Q: The target is the peptidase C39 domain of LktB, the leukotoxin translocation ATP-binding protein of Mannheimia haemolytica: MEANHQRNDLGLVALTMLAQYHNISLNPEEIKHKFDLDGKGLSLTSWLLAAKSLALKAKHIKKEISRLHLVNLPALVWQDNGKHFLLVKVDTDNNRYLTYNLEQDAPQILSQDEFEACYQGQLILV

The starting binder is a nanobody: QVQLQESGGGLVQAGGSLRLSCTTSGFTSSNILVSWFRQAPGEEREFVGAIIWRNGRTYYADSVKGRFTISRDNAKNTFYLQMNSLKTEDTAVYYCAAGNLFENWPADEDEYEYWGQGTQVTVSS

Predicted structure:
Amino acid sequence: MEANHQRNDLGLVALTMLAQYHNISLNPEEIKHKFDLDGKGLSLTSWLLAAKSLALKAKHIKKEISRLHLVNLPALVWQDNGKHFLLVKVDTDNNRYLTYNLEQDAPQILSQDEFEACYQGQLILV
Amino acid sequence: QVQLQESGGGLVQAGGSLRLSCTTSGFTSSNILVSWFRQAPGEEREFVGAIIWRNGRTYYADSVKGRFTISRDNAKNTFYLQMNSLKTEDTAVYYCAAGNLFENWPADEDEYEYWGQGTQVTVSS
Repeated sequence: MEANHQRNDLGLVALTMLAQYHNISLNPEEIKHKFDLDGKGLSLTSWLLAAKSLALKAKHIKKEISRLHLVNLPALVWQDNGKHFLLVKVDTDNNRYLTYNLEQDAPQILSQDEFEACYQGQLILV
Repeated sequence: QVQLQESGGGLVQAGGSLRLSCTTSGFTSSNILVSWFRQAPGEEREFVGAIIWRNGRTYYADSVKGRFTISRDNAKNTFYLQMNSLKTEDTAVYYCAAGNLFENWPADEDEYEYWGQGTQVTVSS
């Protein structure tokens, strides 16, 4: 496996994991070949097209932190700098967020302050 | 049917070691958490540690760090809890549990869907 190339595109990593969560297998190299048009990872548009090609119903939205408890999770938190992560669960009673750090390949529990420091307001719902 | 079964419990002297097994069947995804919990008489069930099936990353409660190690044998669908330097306060019924990696708080027992029956570990002084 050429894991270093796959790990550097967190969008492709997220798509692979979210597809599997929805019981859809994919070949990451095939997706990269078809949709990574400039070799710099999936753009937002290419991500949505790749998801559509897999019959995943994906929707890009903007959502305020105060309303994240209302969205279907897990969801992809889209970051303009490419440091995407998954939002897995929101605990409003304790102001904490269960995320999946795609770069570290591990769950993280973020405090309100930590989540506010990184969340840019964009999600892809799947 | 998803099933978990613990084994390997018993009586051991303080300072000793014991290895527990959690044999799993019926799972269709590797995006799962397999966790160990324990419950001493009259106490709440407490998180011991967890392993992510897909990548083998482990997590431990502070009370067992450096003494307990979780590992896996994918060929046998079995997860292990190696307990070293045992103390009398480690006496408990030990449970393995499993849940979806993208639905669960790792240390929160209420979030796990599947549980084994438990195995007794008794550490004598």

Where do they meet?

A: With each chain numbered sequentially, the binder's CDR1 reaches the target helix at Q20, and CDR2 lies along target Q104 to P107. CDR3 spans the helix's M17 and Y21 and the target strands carrying K89, L98 and Y100. All structures and binding outcomes here are computed, not measured.

Q: The first round makes N104F and W105M. Binder N104 grazes target L98, while W105 rests against target K89, D91, R96, Y97, L98 and I109. What's the pair likely to do to binding?

A: Likely diminish it greatly. No reliable pose emerges, so the loss of the broad tryptophan ring can't be separated from the added bulk beside it.

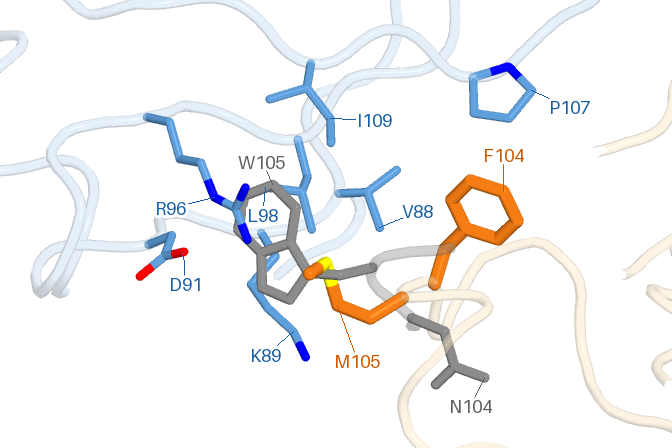
W105M and N104F near target K89, R96, L98 and I109, with old side chains gray, new ones orange and target residues blue. The close-ups each come from a single predicted structure, whose polar contacts are dashed; the text goes by what most predictions agree on, which may be fewer bonds.

Q: Binder S29 brushes target Q20, N104 grazes target L98, and E113 has no lasting contact. How would S29N, N104G and E113Q change engagement?

A: They strengthen predicted engagement and become the baseline. Binder N29 and Q113 behave much as before, while G104 lightly touches target V88, K89 and L98. Glycine may let the loop settle closer, though no mutation is isolated.

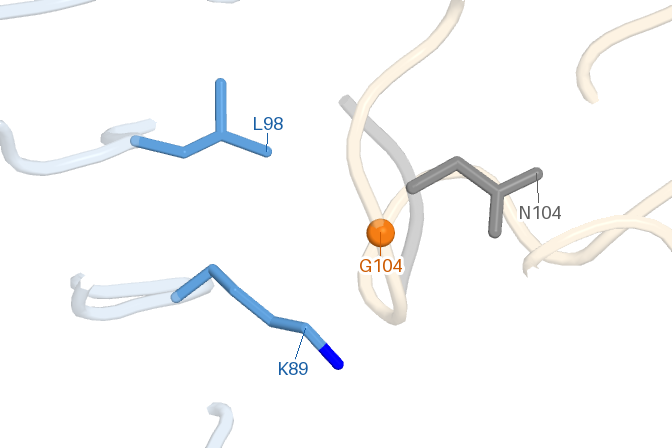
N104G beside target K89 and L98.

Q: Binder N55 hydrogen-bonds to target D105, Y59 leans on target P107, and W105 covers the patch around target L98. Does the N55W, Y59G, W105Y variant retain less affinity than the baseline?

A: Yes, far less is predicted, with no dependable pose. Disturbing hydrogen bonds and two packing contacts together is probably too much.

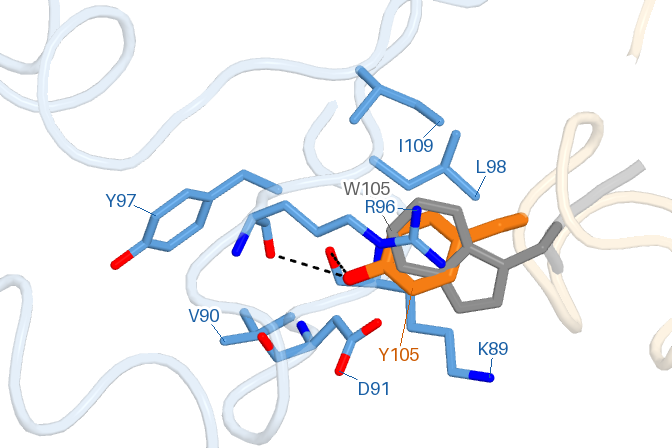
W105Y among target K89, R96, L98 and I109.

Q: Binder R54 hydrogen-bonds to target Y100 and forms a salt bridge with target D105. Binder R57 bonds to target Q104's backbone and lies against A106, while binder G104 skims the strands. Would R54Y, R57V and G104M likely compromise the hold?

A: Yes, likely severely, and the binder can't be placed with confidence. Lost polar bonds or crowding by methionine could each contribute.

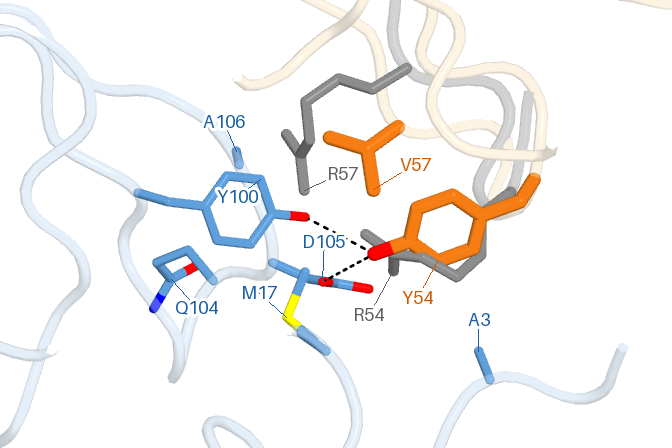
R54Y and R57V near target Y100, Q104, D105 and A106.

Q: Binder L101 sits against target Y100, and E103 packs against and hydrogen-bonds to target Y21. Is the L101I, E103R variant worse at binding than the baseline?

A: Yes, it is predicted to be worse. Isoleucine keeps target Y100, but arginine leaves Y21 and only grazes V88. Binder D108 gains a salt bridge to target K89, yet binder I52 and W105 lose packing. Those losses may outweigh the gain in this setting.

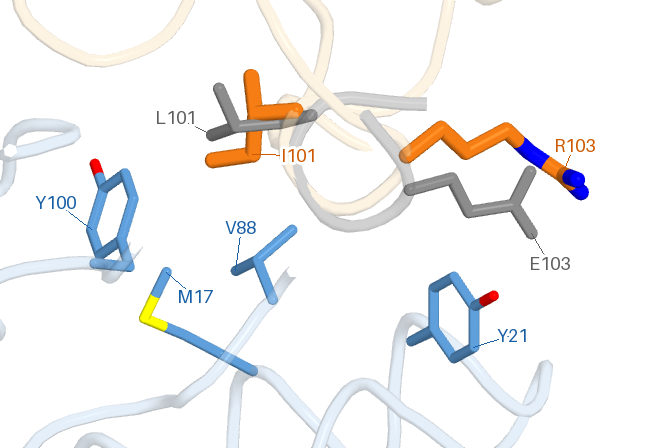
E103R and L101I near target Y21, V88 and Y100.

Q: Binder Y59 leans on target P107, and E111 pairs with target K89. True or false: the Y59F, E111W variant binds less tightly than the baseline.

A: False; predicted binding is roughly equal, so the baseline stays. Phenylalanine keeps the proline contact, suggesting the hydroxyl is dispensable. Tryptophan packs against target K89, perhaps offsetting the lost salt bridge.

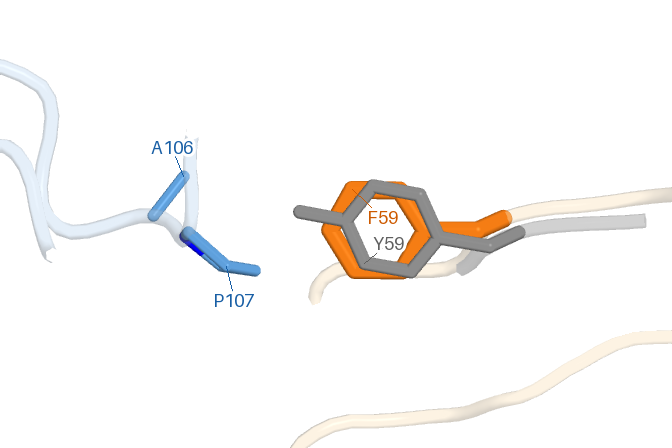
Y59F beside target A106 and P107.

Q: Binder I52 and Y59 both rest on target P107, and G104 skims the strands. What are I52L, Y59V and G104H likely to do to binding?

A: Likely diminish it sharply. Without a trustworthy pose the cause is uncertain, but removing the ring at binder 59 and enlarging 104 both echo earlier setbacks.

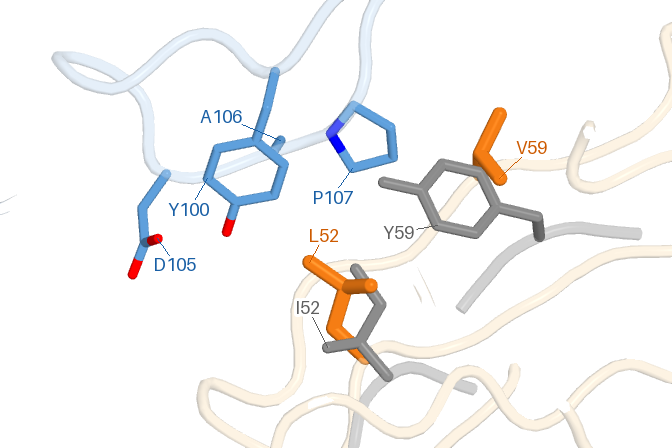
I52L and Y59V near target Y100, A106 and P107.

Q: Binder F102 nestles among target M17, Y21, P74, L86 and Y100, while W105 covers the patch around target L98. How would F102L and W105F change engagement?

A: They strengthen modelled engagement, and both carry forward. Leucine keeps the same neighbours, and phenylalanine gives up only target Y97. Binder N31 shifts its hydrogen bond from target Q20 to M17's backbone, and binder E103 loses its bond to target Y21. Smaller hydrophobic side chains may fit more comfortably, though either mutation could be responsible.

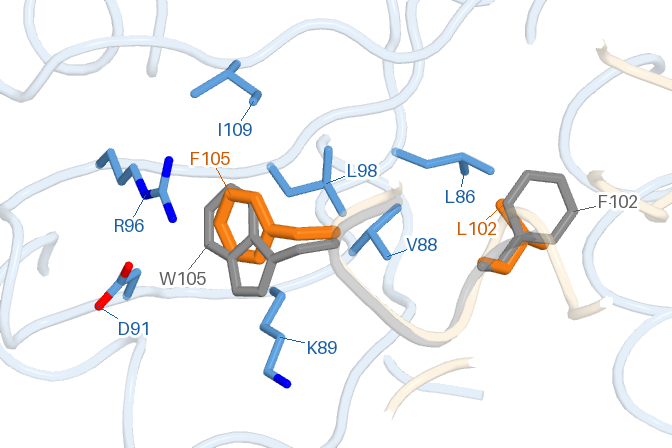
F102L and W105F near target L86, K89, L98 and I109.

Q: L101I and E103R return, with binder L101 still on target Y100 and E103 now only packing against target Y21. Does this variant retain less affinity than the baseline?

A: No, it is predicted to hold more, and becomes the baseline. Isoleucine keeps target Y100, arginine brushes target Y21, V88 and K89, and binder N31 regains target Q20. The same pair hurt earlier; perhaps glutamate is cheaper to replace once its hydrogen bond is gone.

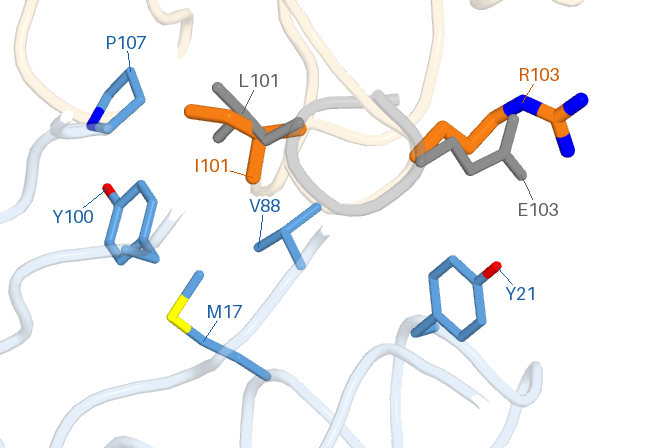
L101I and E103R near target Y21, V88, Y100 and P107.

Q: Binder R54 bonds to target Y100 and D105, G104 skims the strands, and F105 covers the patch around target L98. Would R54Y, G104W and F105L likely compromise the hold?

A: Yes, likely badly, leaving no credible pose. Bulk at binder 104 is again a suspect, alongside the missing charge and aromatic ring.

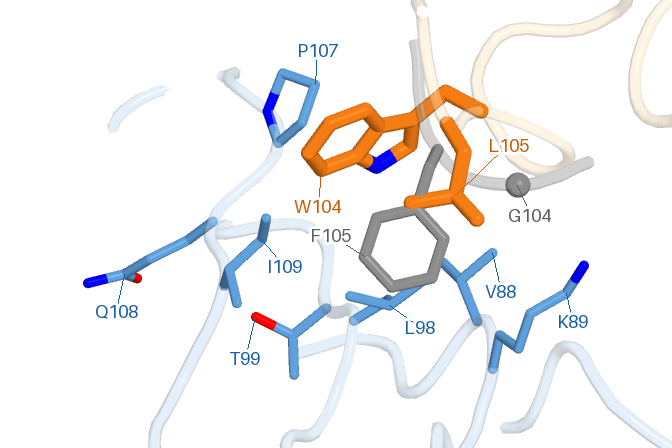
F105L and G104W near target V88, K89, L98 and I109.

Q: Binder I52 rests on target P107, while binder P106 and E109 have no stable contact at this stage. Is the I52H, P106I, E109P variant worse at binding?

A: No, it is predicted to be better, and all three are kept. Histidine grazes target Y100, isoleucine grazes target P107, and proline finds no steady partner. Binder R57 gains a bond to target D105's backbone and binder I101 reaches target P107, though binder R54 loses its bond to target Y100. The benefit may be indirect, through resettled loops.

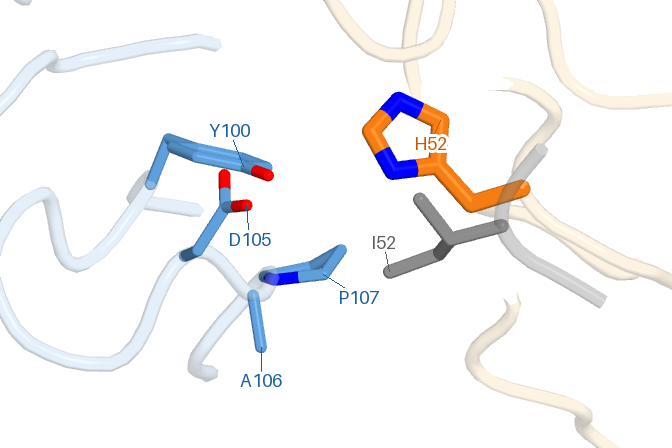
I52H near target Y100, D105 and P107.

Q: Binder R57 bonds to the target backbone at Q104 and D105, and R103 brushes target Y21, V88 and K89. True or false: the R57Y, R103M variant binds less tightly.

A: False; computed binding is roughly equal, and the baseline stands. Both replacements touch only lightly, and binder N31 loses target M17 and Q20. The contacts don't explain why this costs so little.

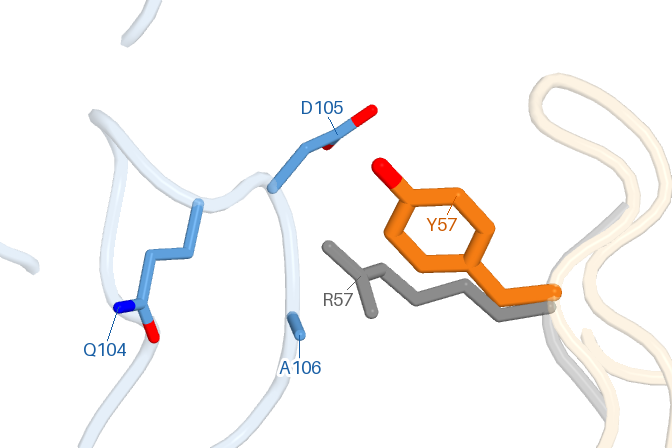
R57Y beside target Q104, D105 and A106.

Q: Binder S30 grazes target Q20, and I101 sits against target Y100 and P107. What are S30Q and I101V likely to do to binding?

A: Likely nothing much, so neither is kept. Glutamine has no lasting contact, and binder N31 loses its bond to target Q20. The shorter valine retains only target Y100, which may be the contact that matters more.

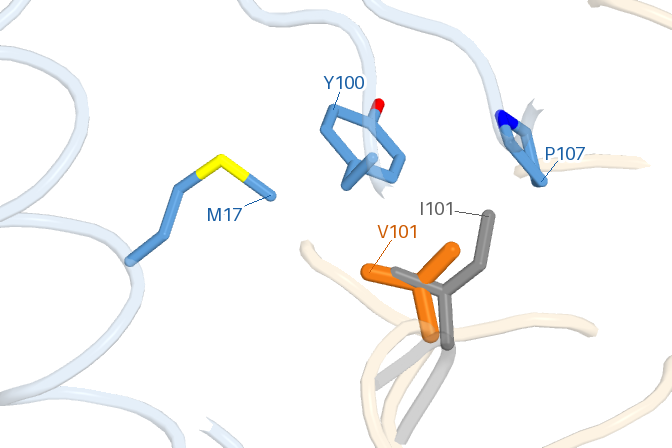
I101V near target M17, Y100 and P107.

Q: Binder N55 bonds to target D105's side chain and backbone, G104 skims the strands, and F105 lies on target K89, R96, L98 and I109. How would N55R, G104L and F105R change engagement?

A: They greatly weaken predicted engagement, and no convincing pose remains. Leucine may crowd the loop, and arginine at binder 105 would bring positive charge toward target K89 and R96.

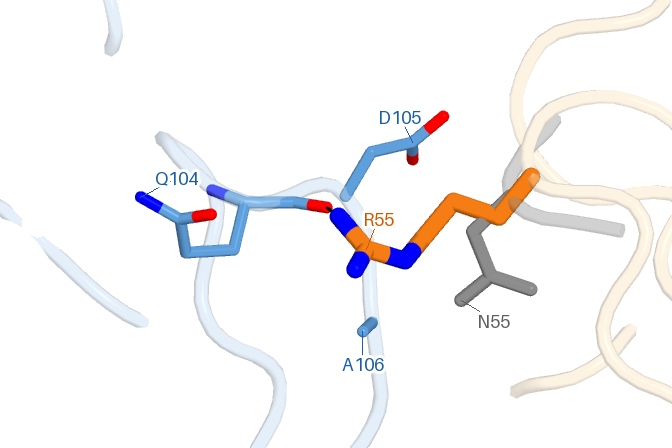
N55R near target Q104, D105 and A106, with the old binder laid onto the new pose.

Q: From those same contacts, this round pairs N55R with F105W, leaving the glycine alone. Does it retain less affinity than the baseline?

A: Yes, less is predicted. Tryptophan adds target D91. Arginine forms a salt bridge with target D105 but sits near the like-charged target R7, and the hydrogen bonds from binder N55, R57 and N31 disappear. Repulsion and lost bonds plausibly outweigh the new pairing.

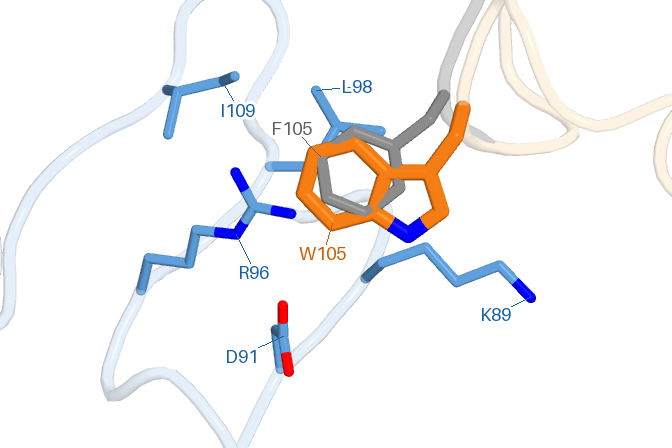
F105W among target K89, D91, R96, L98 and I109.

Q: Binder F105 covers that same patch, and E111 pairs with target K89. Would F105W with E111D likely compromise the hold?

A: Unlikely; the hold probably stays the same, as does the baseline. Aspartate keeps the salt bridge, tryptophan adds target D91, and binder R103 settles against target Y21. Tryptophan thus seems tolerated, pointing to N55R as the previous round's liability.

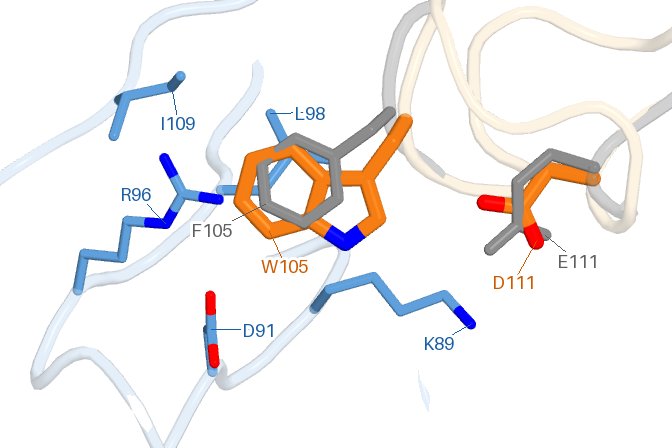
F105W and E111D near target K89, D91, R96 and L98.

Q: Which design comes out best overall?

A: The one carrying S29N, I52H, L101I, F102L, E103R, N104G, W105F, P106I, E109P and E113Q. It has a confidently modelled interface and is predicted to bind far better than the start: QVQLQESGGGLVQAGGSLRLSCTTSGFTNSNILVSWFRQAPGEEREFVGAIHWRNGRTYYADSVKGRFTISRDNAKNTFYLQMNSLKTEDTAVYYCAAGNILRGFIADPDEYQYWGQGTQVTVSS

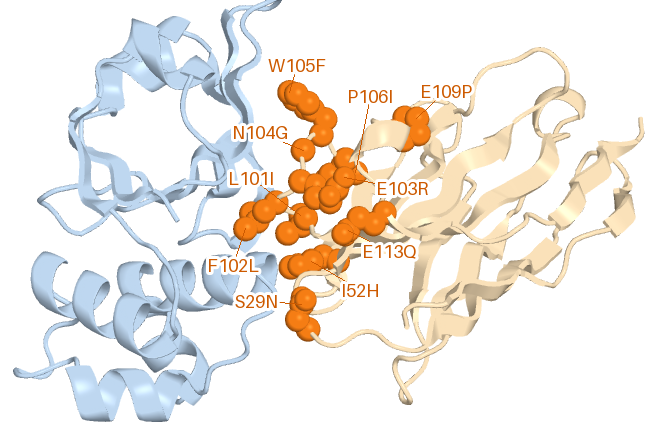
The whole final complex, with the target pale blue, the binder pale orange and side chains that differ from the start as orange spheres.

Q: What does this target want from a binder?

A: The predictions favor a hydrophobic CDR3 core: an aliphatic residue at 101 against target Y100, leucine at 102 among target M17, Y21, P74 and L86, and phenylalanine or tryptophan at 105 over target L98 and I109. They favor glycine at binder 104. Every bulky replacement there accompanies a large predicted loss, though always with other mutations.

Around that core, they favor binder R54 and N55 against target D105. Binder N31 bonds to target Q20, R57 to the target backbone and E111 to target K89, but those bonds appear more negotiable. Binder 103 depends on its surroundings, with arginine accepted once 102 and 105 have changed. Besides bulk at 104, the predictions suggest avoiding large side chains at binder 55 and the loss of an aromatic ring at 59 or 105.